Engineer: How can a helical minibinder hold a surface where greasy side chains sit among both positive and negative charges? The target is the archaeal UPF0235 protein MCP_0111.

Target sequence: MAFQDAVRASSDGVLIDFEVSPGAKETRVPSGYNEWRRRIEARLKAPPERGRANEELIGELSALLGIPESRIEITSGARDSRKSVKVLGASREEVLRRLGGALQ

Starting binder: GYERLLRKAIEKLDAAAVAGPKEKDRLMAEMMEIVAREGRLTREEAEEMHRVLKERYKDDEDLQLMADYIHYKLMALVEAQ

Computed backbone of the complex, before any changes:
């Protein structure tokens, strides 16, 4: 079981499954992989309220993947630590390369 | 043996069923230590344990994932024998 299990291709992009820890001392995306949950971990300084953590997650993914924030959406779990994120127009292979490099 | 390991897995998963996310992670880490020390089963035993745990926890998505991960680790030990 490996981090690739958290990344799925879709017809219009890629879906990434996250476990988010808001209110952390430091932001780190990705910060690890939870093997039994099959979720990529993310630590965020922003608090969970008012979409602040969601905005930070999207910004960090935009920087990591080199894709505009407008192409990144939270598709489930907007108010939950377990989130799914869609990246429009991304290839699974490139997303895996970027995430894999950051998890090393 | 099989019976002792199964009992320990059930104890951990029963506790996990009523636990929040951080406690589930802690319980799973504890279970992995138990598997590492005591998880020398036959293939048939590892497969039977997986069936028993999947049926017992069929209604809880997290516990399904935990049972699958226990099985994954047990099979790695079986294949190393």
């Amino acid at each position: 079981m490996a981090f690739q299990d958290a990344v799925r291709a879709s017809s219009d992009g890629v879906l990434i499954d996250f476990e988010v820890s808001p209110g952390a001392k430091e932001t780190r995306v990705p910060s690890g992989y939870n093997e039994w949950r099959r979720r990529i971990e993310a630590r965020l300084k922003a608090p969970p309220e008012r979409g602040r953590a969601n905005e930070e997650l999207i910004g960090e993914l935009s920087a990591l993947l080199g894709i505009p924030e407008s192409r990144i959406e939270i598709t489930s779990g907007a108010r939950d630590s377990r989130k799914s994120v869609k990246v429009l127009g991304a290839s699974r292979e490139e997303v895996l390369r970027r995430l894999g490099g950051a998890l090393q | 043996g099989y019976e002792r390991l199964l009992r320990k897995a059930i104890e951990k998963l029963d506790a996990a069923a009523v636990a929040g996310p951080k406690e589930k992670d802690r319980l799973m880490a504890e279970m992995m230590e138990i598997v590492a020390r005591e998880g020398r089963l036959t293939r048939e035993e590892a497969e039977e344990m997986h069936r028993v745990l999947k049926e017992r926890y069929k209604d809880d998505e997290d516990l399904q994932l935990m049972a699958d991960y226990i099985h994954y680790k047990l099979m790695a030990l079986v294949e190393a024998q």

Analyst: Nothing here is measured in a lab: the structures are computed, and each effect reflects how a prediction model rates the interface. At the start, binder K24 and M28 on helix 2 and D62, L65, M66 and Y69 on helix 4 gather around W36, in a target loop. Binder D25 forms a salt bridge with target R37. Each round mutates the best design so far, the parent sequence.

Engineer: What does M66E do?

Analyst: It brings a large predicted loss. The methionine lies against target W36, while the glutamate variant cannot be placed reliably. Burying a charge beside the indole ring is probably costly.

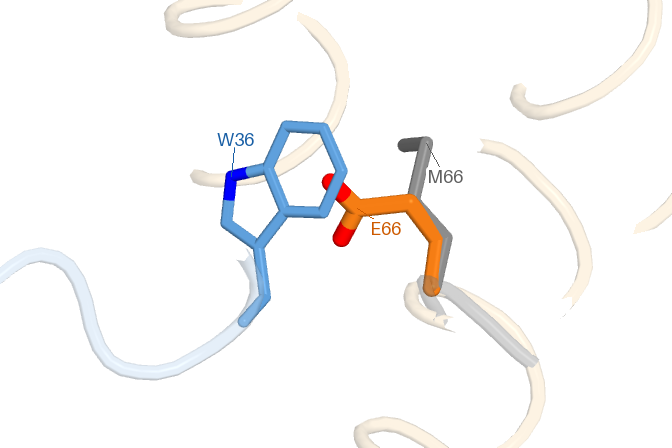
M66E is overlaid on the parent's pose near target W36, with the old side chain gray, the new one orange and the target blue. Throughout, dashed lines are the polar contacts of just the one model drawn; the discussion ignores those that don't recur across predictions.

Engineer: And K24Q/A36D/Y72F/V78I?

Analyst: Predicted affinity is about unchanged, so the parent sequence stays. Q24 keeps the contact with target W36 and adds a hydrogen bond to R37, which binder D62 and L65 now also reach. F72, on helix 4, still touches target M1 but loses tyrosine's hydrogen bond to its backbone. Binder positions 36 and 78 make no lasting contact. Gains and losses may cancel.

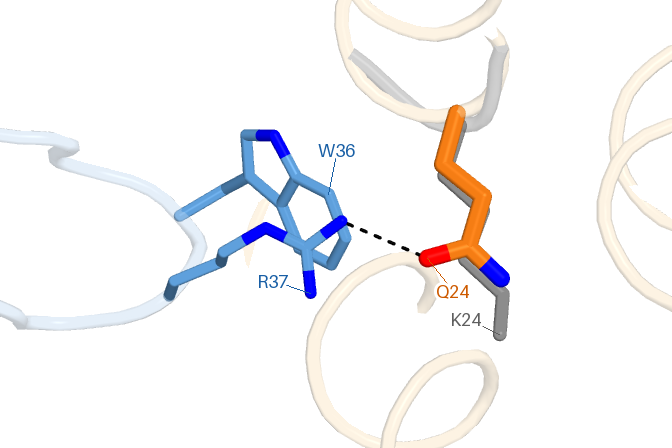
K24Q is shown with target W36 and R37.

Engineer: What about M28I/L65V/M66F/Y72I?

Analyst: That set is expected to reduce affinity sharply. It reshapes the side chains around target W36 and removes the hydroxyl that bonds to target M1. No dependable pose emerges, and the blame cannot be divided among the mutations.

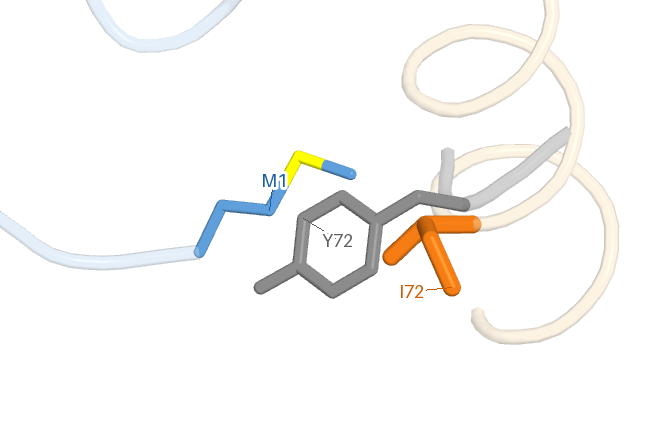
Y72I is overlaid on the parent's pose beside target M1.

Engineer: How does D25Y/L65W/D68Y/Y69I fare?

Analyst: The predicted loss is large, with no trustworthy placement. In the parent sequence, D25 bonds to target N34, W36 and R37, L65 touches W36, D68 only grazes M1, and Y69 spans M1, E35 and W36. Lost polar bonds or crowding by the new rings could be responsible.

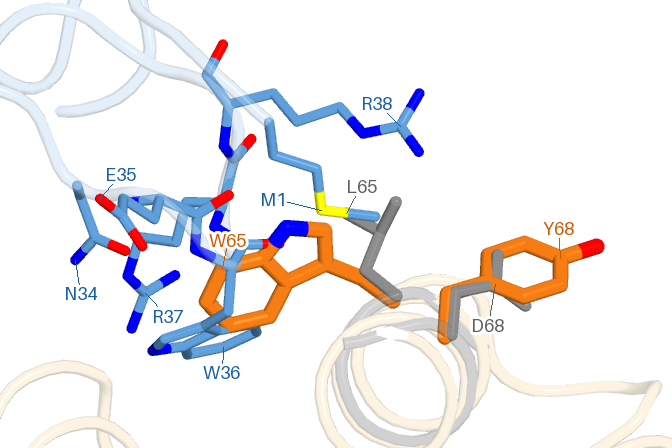
L65W and D68Y are overlaid on the parent's pose near target M1 and N34 through R38.

Engineer: And D25M/M66I?

Analyst: Modelled affinity falls steeply, and the pose becomes uncertain. Methionine cannot replace the aspartate's salt bridge to target R37, and isoleucine changes the shape offered to W36. Either could matter.

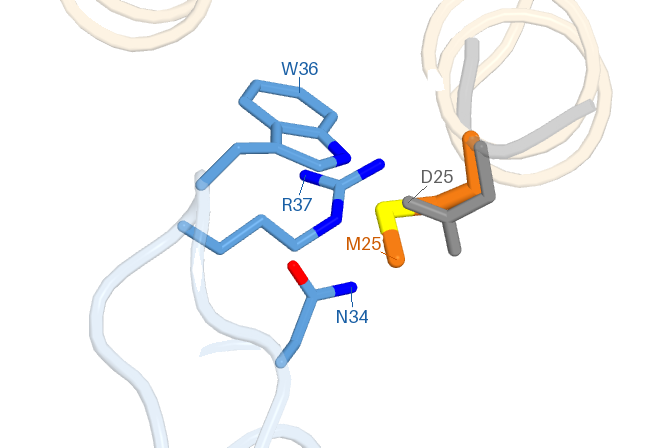
D25M is overlaid on the parent's pose with target N34, W36 and R37.

Engineer: What happens with M28V/Y69F?

Analyst: The pair gives a large predicted loss. Valine has less reach toward target W36, and phenylalanine lacks the hydroxyl that bonds to target E35. These are plausible causes only, since the variant has no reliable pose.

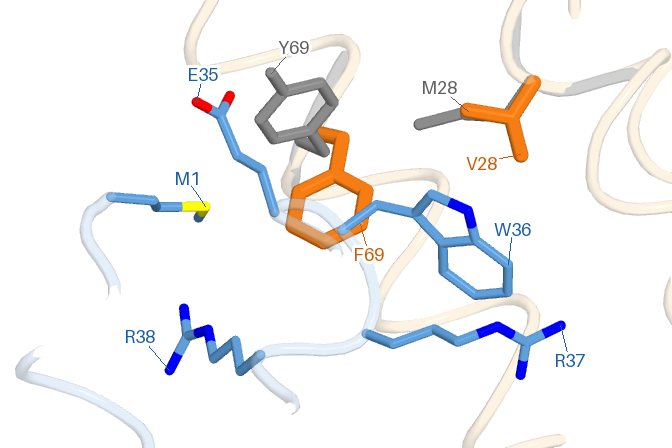
Y69F and M28V are overlaid on the parent's pose near target M1, E35 and W36.

Engineer: What about P21D/K24Q?

Analyst: This is expected to enhance affinity, and it becomes the parent sequence. P21, on helix 2, offers only a backbone hydrogen bond to target R37. D21 keeps that, rests against R37, hydrogen bonds to S81 and forms a salt bridge with R82. Q24 again touches W36 and bonds to R37. The new bonds seem to outweigh having binder D21 and D25 near the target's acidic E19, though neither mutation is tested alone.

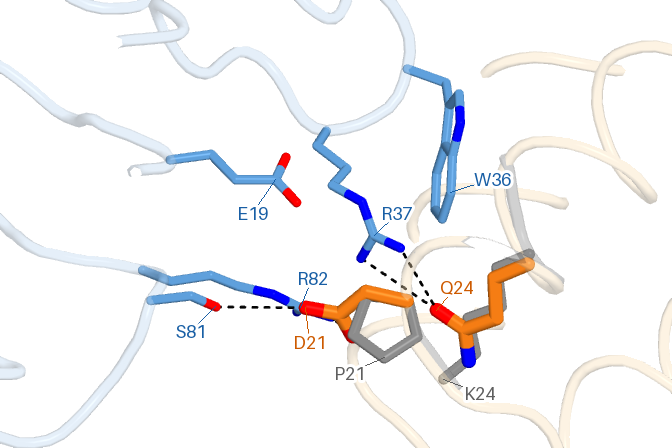
P21D and K24Q are shown with target E19, W36, R37, S81 and R82.

Engineer: And Q24M?

Analyst: A large loss is predicted, with no settled pose. Methionine could in principle cover target W36, but it lacks the amide that bonds to R37. Since lysine is also accommodated here, the position seems to prefer a polar tip.

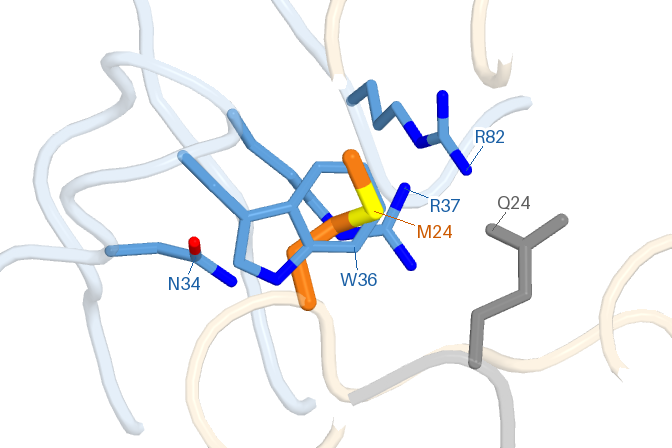
Q24M is overlaid on the parent's pose near target N34, W36, R37 and R82.

Engineer: How does D25E/L65Y fare?

Analyst: It is expected to reduce affinity greatly. Glutamate keeps the charge but may overshoot aspartate's target partners N34, W36 and R37, while tyrosine may crowd W36 where leucine fits. The new contacts cannot be read with confidence.

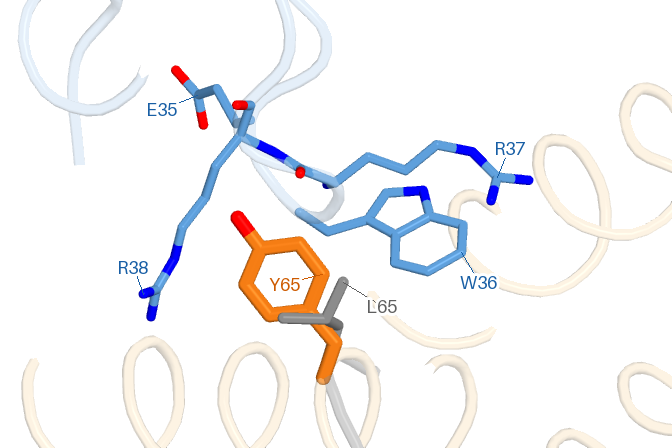
L65Y is overlaid on the parent's pose beside target E35 through R38.

Engineer: What does D21E/D62G/L65I/Y69R do?

Analyst: Predicted affinity drops a long way, leaving no credible pose. Binder D62 by now forms salt bridges with target R37 and R82, which glycine cannot do. The other mutations lengthen the acid near R82 and alter the packing around W36, so no single cause stands out.

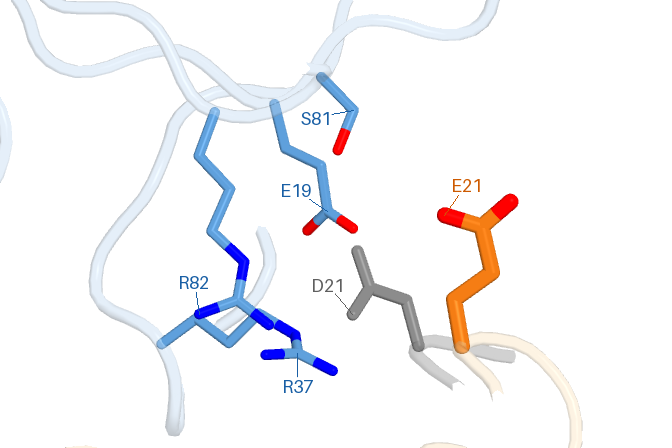
D21E is overlaid on the parent's pose with target E19, R37, S81 and R82.

Engineer: And M66I alone?

Analyst: It is enough for a large predicted loss and an uncertain placement. Isoleucine is hydrophobic like methionine, but it branches next to the backbone, which may fit poorly against target W36.

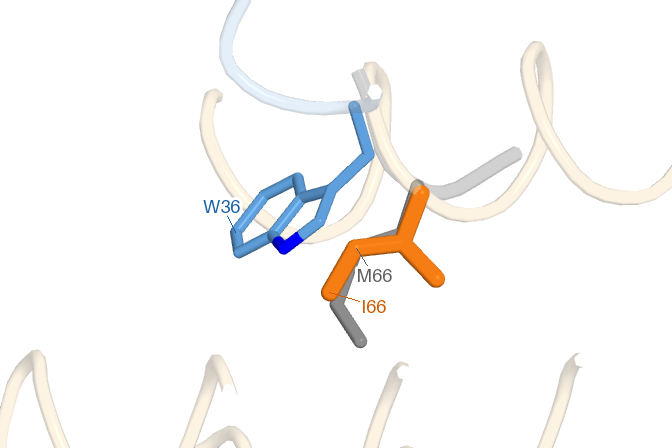
M66I is shown with target W36.

Engineer: What about Y69R alone?

Analyst: That too is expected to reduce affinity sharply. Tyrosine lies against target M1, E35 and W36 and hydrogen bonds to E35. Arginine might seem a natural partner for that glutamate, yet no firm pose appears, suggesting that the ring's packing matters.

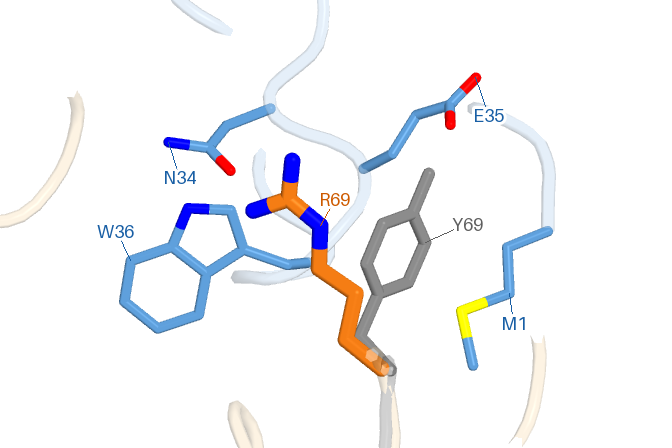
Y69R is overlaid on the parent's pose near target M1, N34, E35 and W36.

Engineer: What happens with D25G?

Analyst: The predicted loss is large, and the binder has no clear placement. Glycine removes an acid from beside target E19, but also the side chain that bonds to N34, W36 and R37. It may loosen helix 2 as well.

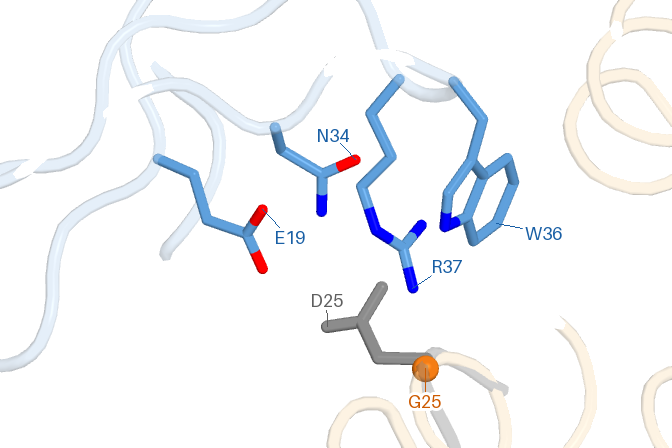
D25G is overlaid on the parent's pose with target E19, N34, W36 and R37.

Engineer: And K8L?

Analyst: It is essentially neutral in the predictions and is not kept. Neither residue at this helix 1 position makes a steady contact with the target.

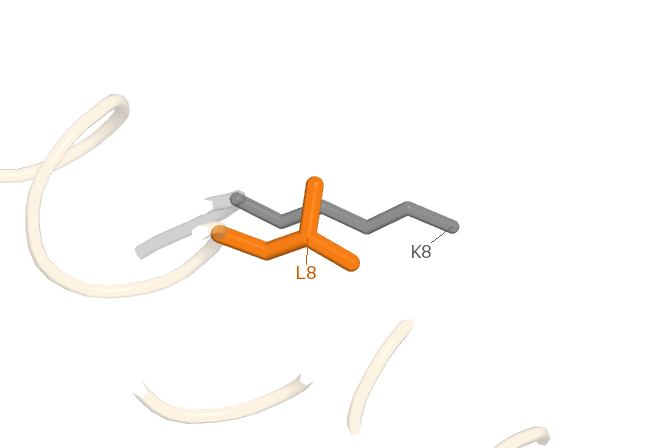
K8L is shown with no target residue close enough to draw.

Engineer: What does D25N do?

Analyst: It gives a predicted gain and joins the parent sequence. Aspartate pairs with target R37 but sits near the like charge of E19. Asparagine trades the salt bridge for a hydrogen bond to R37, keeps those to N34 and W36, and adds one to E19. A neutral amide both donates and accepts, which probably suits a spot between opposite charges.

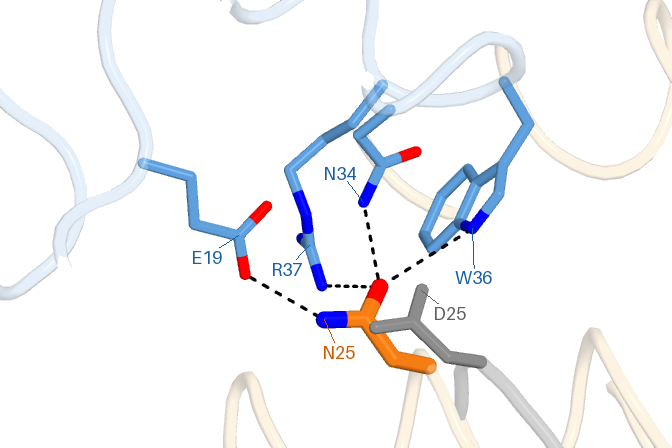
D25N is shown with target E19, N34, W36 and R37.

Engineer: How does G20S/A36D/D62T/M66A fare?

Analyst: The set is expected to enhance affinity, and all of it is carried forward. T62 replaces a salt bridge to target R82 with a hydrogen bond and leans on W36. A66 still touches W36, while binder L65 loses that contact. Binder positions 20, in a loop, and 36, on helix 2, have no steady target contact before or after. Alanine may leave the indole room that isoleucine denies it, but no mutation can be credited separately.

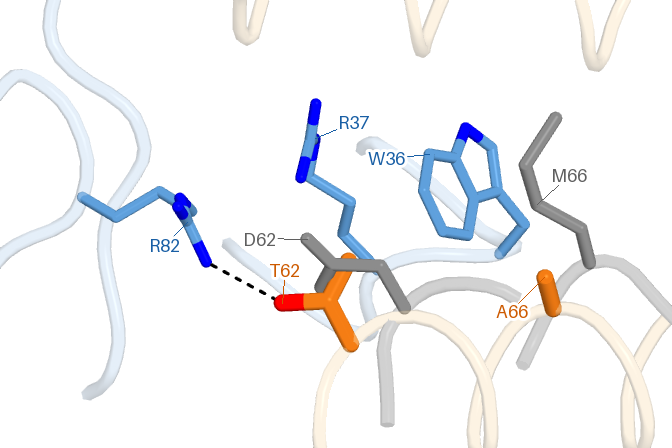
D62T and M66A are shown with target W36, R37 and R82.

Engineer: And L65R?

Analyst: It brings a predicted loss, so leucine stays. L65 now rests against target R37 and R38. Arginine keeps the R37 contact but puts a positive charge near R38, where repulsion is likely.

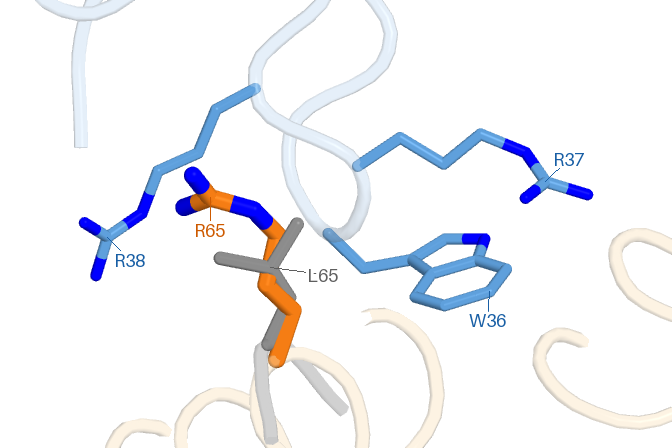
L65R is shown with target W36, R37 and R38.

Engineer: Which design comes out best overall?

Analyst: The one carrying G20S/P21D/K24Q/D25N/A36D/D62T/M66A, with a large predicted gain over the start and a confidently modelled interface.

Final binder: GYERLLRKAIEKLDAAAVASDKEQNRLMAEMMEIVDREGRLTREEAEEMHRVLKERYKDDETLQLAADYIHYKLMALVEAQ

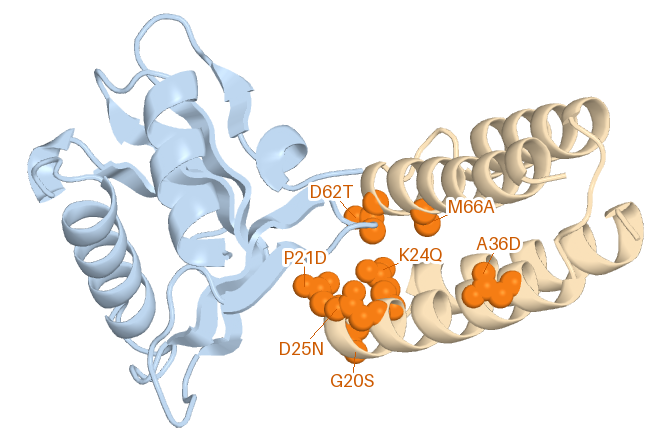
The final complex shows the target in pale blue and the binder in pale orange, with side chains changed from the start as orange spheres.

Engineer: So what does this target want from a binder?

Analyst: The predictions favor close packing around target W36, bordered by well-matched polar groups. On helix 2, that means aspartate at 21 for target S81 and R82, glutamine at 24 for W36 and R37, asparagine at 25 between E19 and R37, and methionine at 28 against W36. On helix 4, the favored design has small T62 and A66 beside W36, uncharged L65 along the target's arginines, and tyrosines at 69 and 72 bonding to E35 and M1. Several of these preferences rest only on combined mutations.

The single mutations give the clearest warnings: the predictions disfavor methionine at 24, glycine at 25, arginine at 65 or 69, and glutamate or isoleucine at 66.